Target, a DUF5348 domain-containing protein from Paenibacillaceae: MIGQWNKMTYDRDAACWVVQLVGGVYGLHCGEFMEIRVGDRGIPCRLELDRDWYVVMREACFYLRKKDYYQVKI

Starting binder, a nanobody (VHH): QVQLQESGGGLVQPGGSLTLSCAASGYTDGIVAMGWFRQAPGKENEGVAAIFIDDGYTTYADSVKGRFTISRDNAKDTVYLRMNSLKPEDTAIYYCASLRYDRSTGSYYRYWGQGTQVTVSS

In silico complex, binder last:
């Protein structure tokens, strides 16, 4: 299944990650399930907050860098 | 349009168990994941558990790991949340949510149920 990627950025005023959607901006919650782009693939994951924001995948996790943007399906 | 219907909420004592179910209907082809969020009084909504349909990947909030299990009925568009060893802090409205790919727009959409109350009373 191939779909459009959406840009995920950190919103410092809201202190949360947000995703740019066609209909507007969606604020992500702790525990959000989604797919995140790693290379050419969308990887199922869960967004978490424990001191810093990170994503959890089947066999890995990594911290998000607030200066970067990511591509997601949500 | 996708409609999500939760059931199975109720009042239980600490240490008790409940199983929530969420049935999807309507335009259910293209559902790629289903899961549960919860919102306790005065708190922000948080994701509890999810299952991804293609590969069966399941994920849980740390606060429920080992106590809650999400599963899917292979023949139906229904997911279950089996909740064991319930604690007062699990008291919340539990919402089913789905992620669906819509071929006509090329976009992903999130759909929400109406919520079901779970109360764990000491």
């Amino acid at each position: 299944m191939i779909g459009q990627w959406n840009k995920m950025t950190y919103d410092r005023d809201a202190a949360c990650w947000v995703v740019q959607l066609v209909g507007g901006v969606y604020g992500l919650h702790c525990g959000e399930f989604m797919e995140i782009r790693v290379g050419d693939r969308g990887i199922p994951c869960r967004l978490e907050l424990d001191r810093d924001w990170y994503v959890v995948m089947r066999e890995a996790c990594f911290y998000l860098r607030k200066k970067d943007y990511y591509q997601v399906k949500i | 349009q996708v409609q999500l219907q939760e059931s199975g909420g109720g009042l239980v004592q600490p240490g008790g168990s409940l199983t929530l179910s969420c049935a999807a209907s309507g335009y259910t082809d293209g559902i790629v994941a289903m899961g549960w969020f919860r919102q306790a009084p005065g708190k922000e909504n948080e994701g509890v558990a999810a299952i991804f349909i293609d590969d069966g990947y399941t994920t849980y909030a740390d606060s429920v790991k080992g106590r809650f299990t999400i599963s899917r009925d292979n023949a139906k568009d229904t997911v279950y949340l089996r909740m064991n060893s319930l604690k007062p802090e699990d008291t919340a409205i539990y919402y089913c949510a789905s992620l669906r790919y819509d071929r006509s727009t090329g976009s992903y959409y999130r759909y929400w149920g109406q919520g079901t109350q779970v109360t764990v009373s000491s």

Numbering runs sequentially along each chain, without an antibody scheme. Every structure and binding outcome here is computed, and none has been measured.

The site spans target strands bearing Glu32, Phe33, Met34, Pro44, Arg46 and Lys73, together with nearby loops and the chain ends. In the starting model, binder Ala33, Phe37, Ala50, Phe52, Ala97 and Arg110 surround target Phe33. CDR2 reaches target Pro44 and Arg58, CDR3 meets the target's termini, and framework Gly47 makes backbone hydrogen bonds to target Cys30 and Arg46. Each variant is built on the incumbent, the best design so far, and compared with it.

Y57R + G106N in the binder is predicted to weaken binding greatly, leaving no reliable pose. In CDR2, Tyr57 lies against target Pro44, Met57 and Arg58 and hydrogen-bonds to the backbone of target Val56. In CDR3, Gly106 makes a backbone hydrogen bond with target Gln4. Arginine would put a positive charge beside target Arg58, and asparagine adds bulk, but their effects cannot be separated.

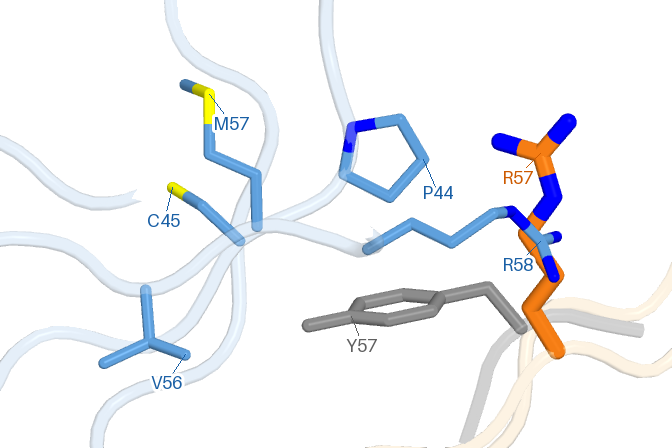
Y57R laid onto the earlier pose near target Pro44, Met57 and Arg58, with the old side chain gray, the new one orange and target residues blue. In every panel, a dashed line is a polar contact in that particular model; the text goes by what most predictions agree on, which may be fewer bonds.

With F52S, the binder is expected to bind far less tightly. Phe52 of CDR2 rests against target Phe33, Met34 and Pro44, a nonpolar patch. The serine variant cannot be placed with confidence, plausibly because so small and polar a side chain leaves that patch uncovered.

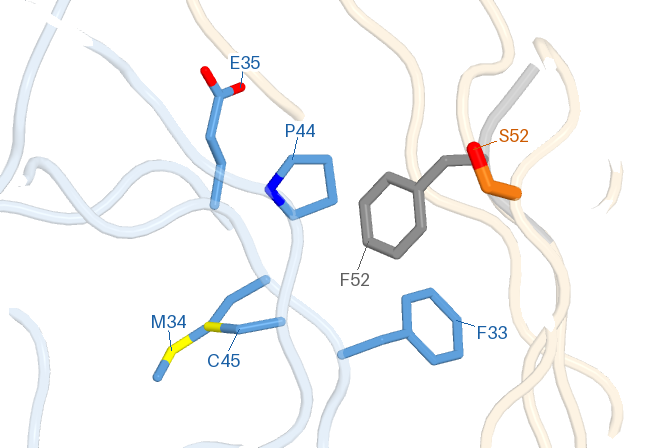
F52S beside target Phe33, Met34 and Pro44.

F52L signals a large predicted loss of affinity and likewise yields no dependable pose. Leucine preserves the hydrophobicity of Phe52 but not its size or flat face. The inference is that this patch needs the shape of the ring as well as its nonpolar character.

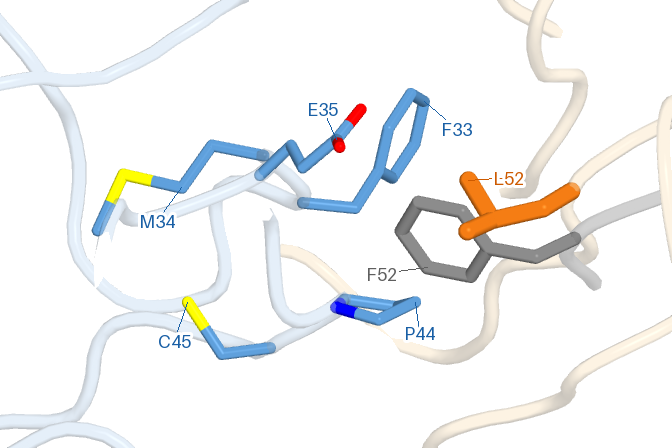
F52L beside target Phe33, Met34 and Pro44.

D55Q is a predicted improvement on the incumbent and is carried forward. Asp55 in CDR2 forms a salt bridge and a backbone hydrogen bond with target Arg58. Gln55 gives up the salt bridge, keeps the hydrogen bond and adds contact with target Pro44, while binder Tyr101 loses its hydrogen bond to the backbone of target Ile2. An exposed ion pair competes with water and often contributes little, so a longer, neutral side chain that reaches the proline may be worth more.

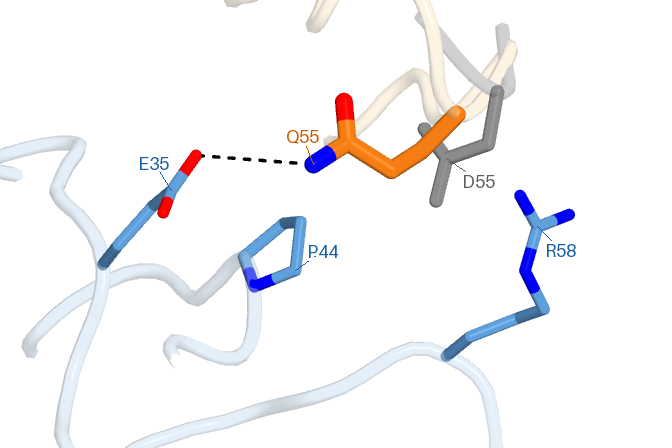
D55Q with target Glu35, Pro44 and Arg58.

T105P is computed to weaken binding severely, and the complex loses any well-defined arrangement. Thr105 in CDR3 has no steady contact with the target, so lost contacts cannot explain this. Proline restricts the backbone and removes an amide hydrogen, which may distort the loop that presents binder Gly106 and Tyr108.

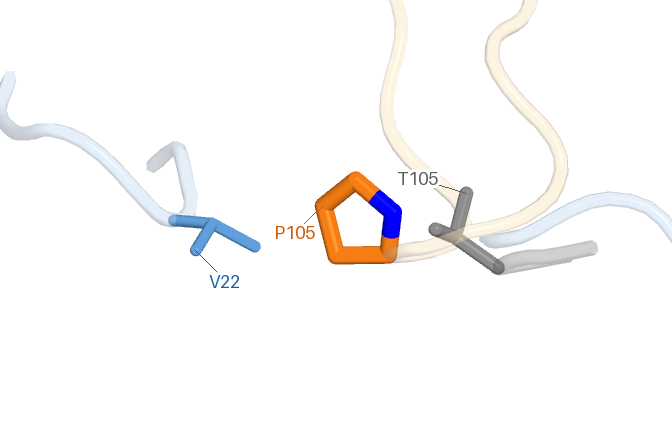
T105P near target Val22.

With R110F, much looser binding is expected, and no convincing pose emerges. Arg110 of CDR3 forms a salt bridge with target Glu32, hydrogen-bonds to the backbone of target Phe33 and leans against that residue. A phenyl ring offers nonpolar surface but can make neither polar interaction.

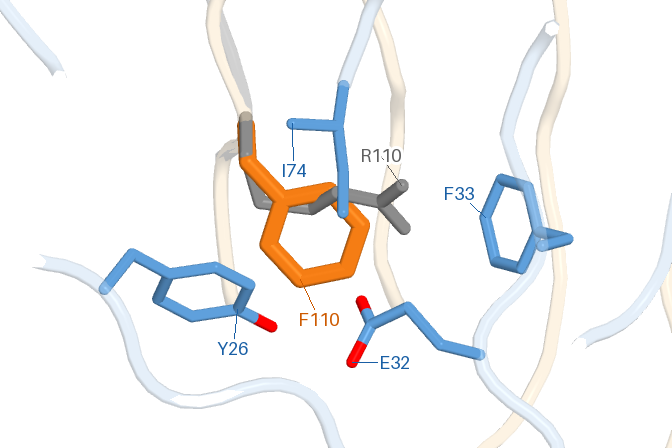
R110F laid onto the earlier pose among target Tyr26, Glu32, Phe33 and Ile74.

Y108I points to a steep drop in predicted affinity. Tyr108 in CDR3 both touches and hydrogen-bonds to target Lys73. Ile108 still touches the lysine and also reaches target Ile74, and binder Leu99 gains contact with target Phe33, but the hydrogen bond is gone. The added nonpolar contacts apparently do not make up for a ring with a polar tip.

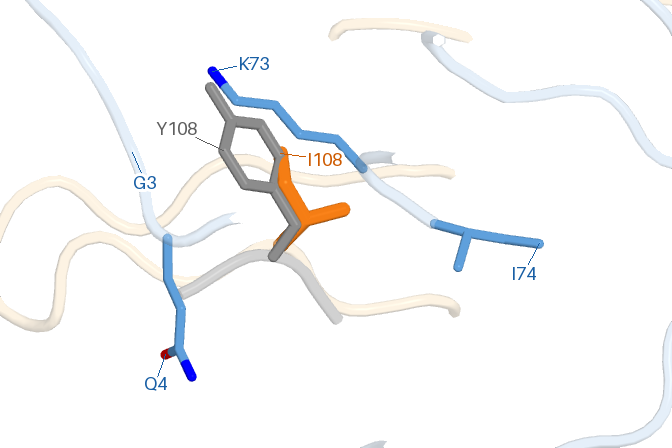
Y108I with target Gly3, Gln4, Lys73 and Ile74.

A33F + Y57F is a predicted step back from the incumbent. The new CDR1 phenylalanine touches target Phe33, as the alanine did, and Phe57 keeps the tyrosine's nonpolar contacts without its hydrogen bond to target Val56. Binder Thr59 gains contact with target Phe33, but framework Phe37, Asn45 and Gly47 lose their links to target Glu32, His29 and Cys30, respectively. Extra bulk at binder position 33 may lever the framework away, although neither mutation is isolated.

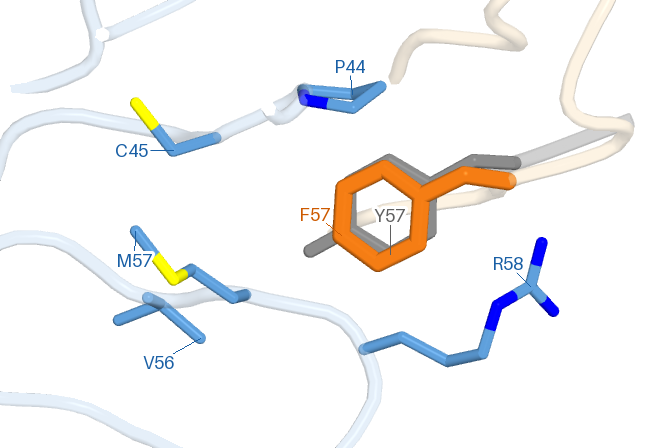
Y57F near target Pro44, Val56, Met57 and Arg58.

A50W is predicted to weaken binding sharply, with no trustworthy placement on the target. Ala50 in CDR2 meets target Phe33 with just a methyl group. Tryptophan probably fills the space that the target's ring needs.

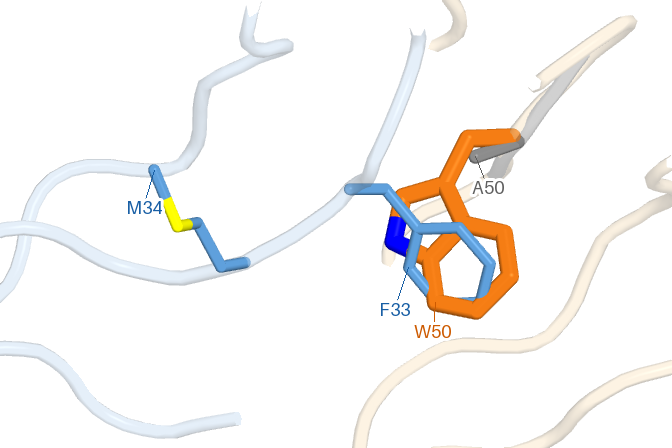
A50W laid onto the earlier pose beside target Phe33 and Met34.

With R110M, the binder is expected to hold far less tightly, and its pose becomes uncertain. Methionine mimics the long, flexible stem of arginine but lacks the charged head that engages target Glu32 and the backbone of target Phe33. Together with R110F, this suggests that nonpolar bulk is not enough here.

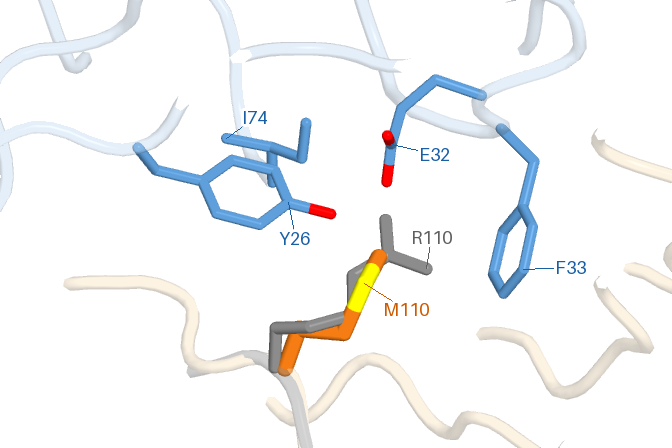
R110M laid onto the earlier pose among target Tyr26, Glu32, Phe33 and Ile74.

G106S makes little difference to predicted affinity, and the incumbent stays. Ser106 keeps the hydrogen bond that glycine makes with target Gln4. That bond joins two backbones, which may explain why a small side chain is tolerated but adds nothing.

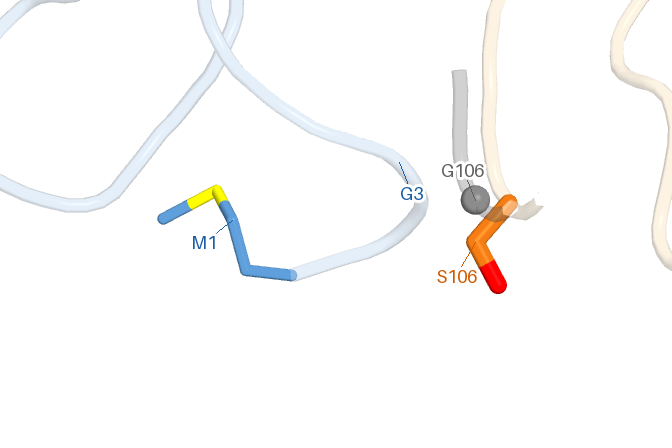
G106S near target Met1 and Gly3.

A33S falls far behind the incumbent in predicted binding and gives no credible pose. Binder Ala33 sits against target Phe33, and serine adds only a hydroxyl. Burying that polar group without a partner would be costly, and with the phenylalanine variant in mind, the position seems best suited to something both small and nonpolar.

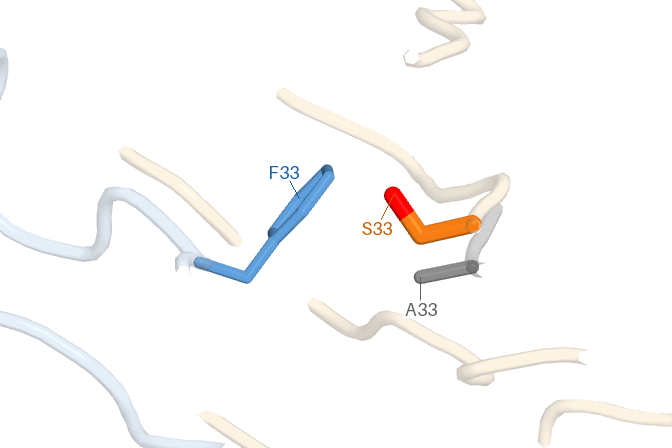
A33S against target Phe33.

F52K + Y108G is computed to weaken binding drastically, and no pose is well supported. The pair removes the ring that covers target Phe33, Met34, Glu35 and Pro44, along with the ring that engages target Lys73. Lysine might pair with target Glu35, but it would bring charge to a largely nonpolar patch. Given the earlier variants at both positions, either mutation could account for the loss.

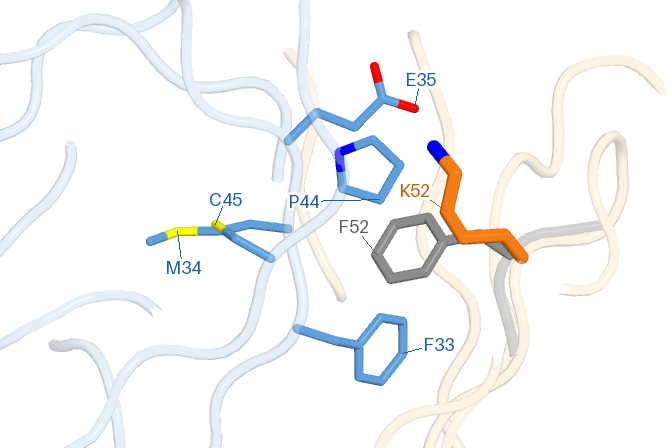
F52K laid onto the earlier pose near target Phe33, Met34, Glu35 and Pro44.

With V32R + Q55D, the binder is expected to bind less tightly. Position 32 in CDR1 has no steady target contact as either valine or arginine. The restored Asp55 loses the glutamine's contacts with target Pro44 and Arg58 and does not recover its original salt bridge. This agrees with the earlier preference for glutamine, though Arg32 may share responsibility.

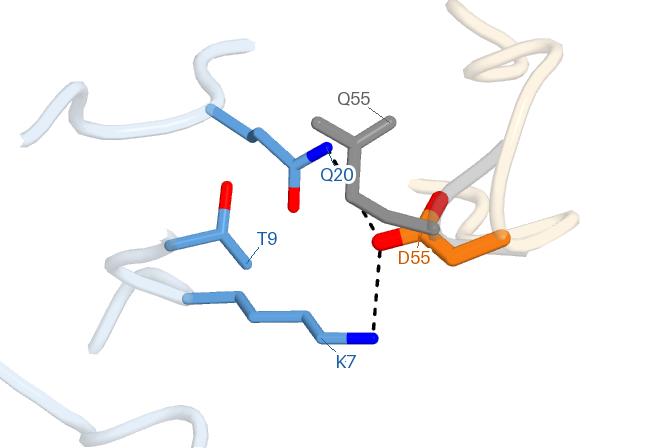
Q55D, with the old binder laid onto the new pose, near target Lys7, Thr9 and Gln20.

Y57F + T59I signals a major loss of predicted affinity, with the binding mode left unresolved. Phenylalanine removes the hydroxyl that bonds to target Val56, while isoleucine replaces CDR2 Thr59, which lies against target Arg46. A larger, wholly nonpolar neighbor may suit that arginine poorly, but the pairing prevents a firm assignment.

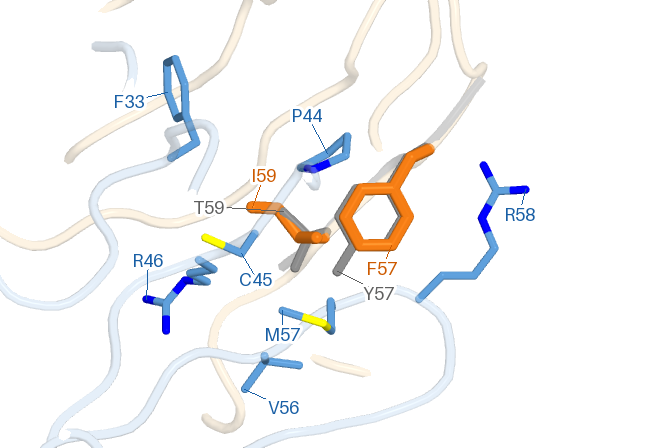
Y57F + T59I near target Pro44, Arg46, Val56 and Arg58.

M34V + Y57F improves on the incumbent in predicted binding, and both mutations are carried forward. Binder position 34 in CDR1 only grazes target Phe33, before and after. Phe57 retains contact with target Pro44, Met57 and Arg58 while giving up the bond to target Val56. The contacts do not explain the gain, and neither mutation can take sole credit. The hydroxyl is evidently dispensable in this setting, which casts suspicion on A33F and T59I in the earlier pairs.

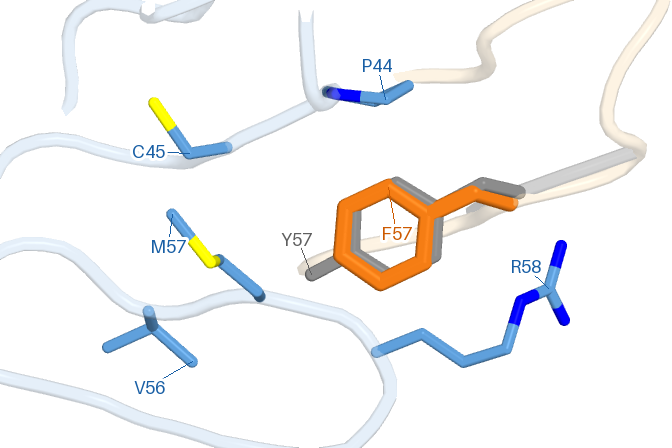
Y57F beside target Pro44, Val56, Met57 and Arg58.

Y101S is predicted to strengthen binding and joins the incumbent. Tyr101 in CDR3 by now touches only target Gly3, and Ser101 has no steady contact. Elsewhere, binder Tyr108 gains a hydrogen bond to target Glu35 and settles against that residue and target Ile74, while binder Arg110 stops resting on target Phe33. Removing a bulky, little-used ring may let the loop seat Tyr108 better.

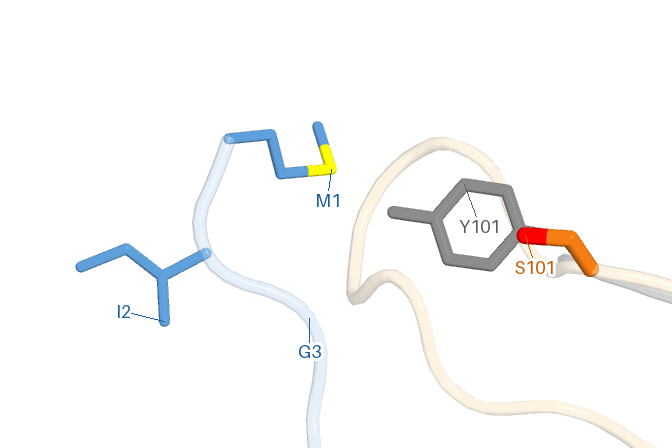
Y101S near target Met1, Ile2 and Gly3.

With R103I, the binder is expected to bind less tightly. Neither arginine nor isoleucine at this CDR3 position contacts the target steadily, although binder Arg110 shifts from target Ile74 back to target Phe33. The effect appears indirect, perhaps through loop shape or lost charge.

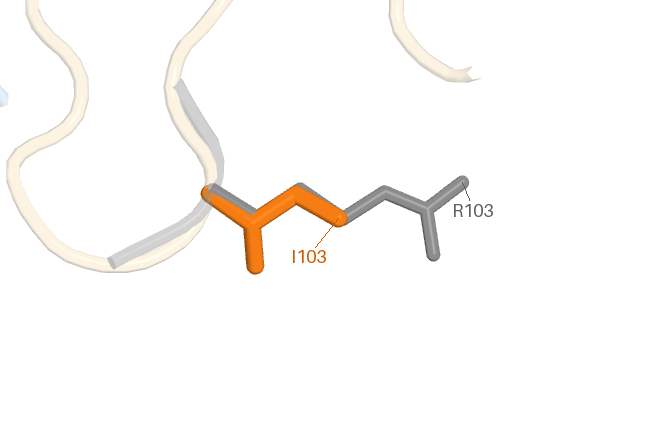
R103I, with no target residue close enough to be drawn.

R103Y points to a loss of predicted affinity, so Arg103 stays. Tyrosine reaches target Gln4, where arginine has no steady contact, and the contacts therefore do not explain the decline. Both replacements remove a positive charge and add nonpolar surface, either of which may matter.

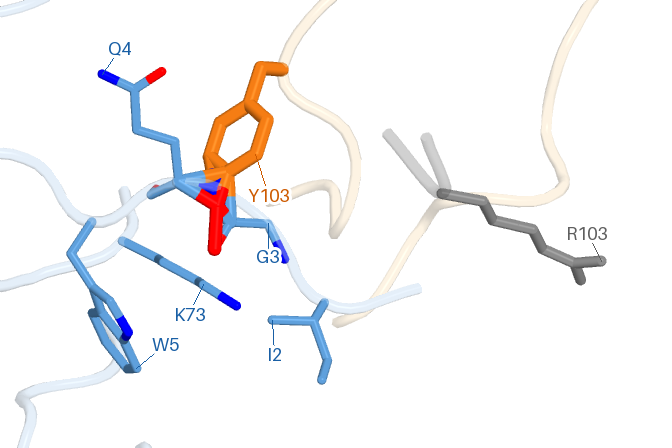
R103Y, with the old binder laid onto the new pose, near target Ile2, Gly3, Gln4, Trp5 and Lys73.

The best design overall carries M34V + D55Q + Y57F + Y101S. It is predicted to bind far better than the starting nanobody, and its interface is modelled with confidence.

Final binder: QVQLQESGGGLVQPGGSLTLSCAASGYTDGIVAVGWFRQAPGKENEGVAAIFIDQGFTTYADSVKGRFTISRDNAKDTVYLRMNSLKPEDTAIYYCASLRSDRSTGSYYRYWGQGTQVTVSS

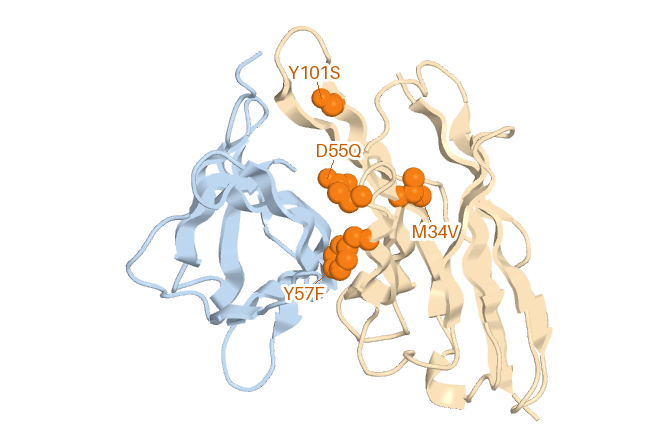
The whole final complex, with the target pale blue, the binder pale orange and side chains that differ from the start as orange spheres.

The predictions favor a close, nonpolar enclosure for target Phe33, with small side chains at binder Ala33 and Ala50 and an aromatic ring at binder Phe52. Binder Phe37, Ala97 and Leu99 complete it, and framework Gly47 supplies backbone hydrogen bonds, though these positions are not varied. Around target Pro44 and Arg58, the models favor neutral Gln55 and a ring at binder position 57, which need not carry a hydroxyl, with Thr59 kept beside target Arg46.

In CDR3, they favor Tyr108, whose ring and hydroxyl serve target Glu35, Lys73 and Ile74, and a small residue at position 101. They also prefer arginine at binder positions 103 and 110, although Arg110 ends up against target Tyr26 and Ile74 without its initial salt bridge, so its role is less certain than the preference. The predictions argue against crowding target Phe33 or placing polar groups against its ring, shrinking binder Phe52 or Tyr108, putting nonpolar residues in place of those arginines, and introducing proline at binder position 105.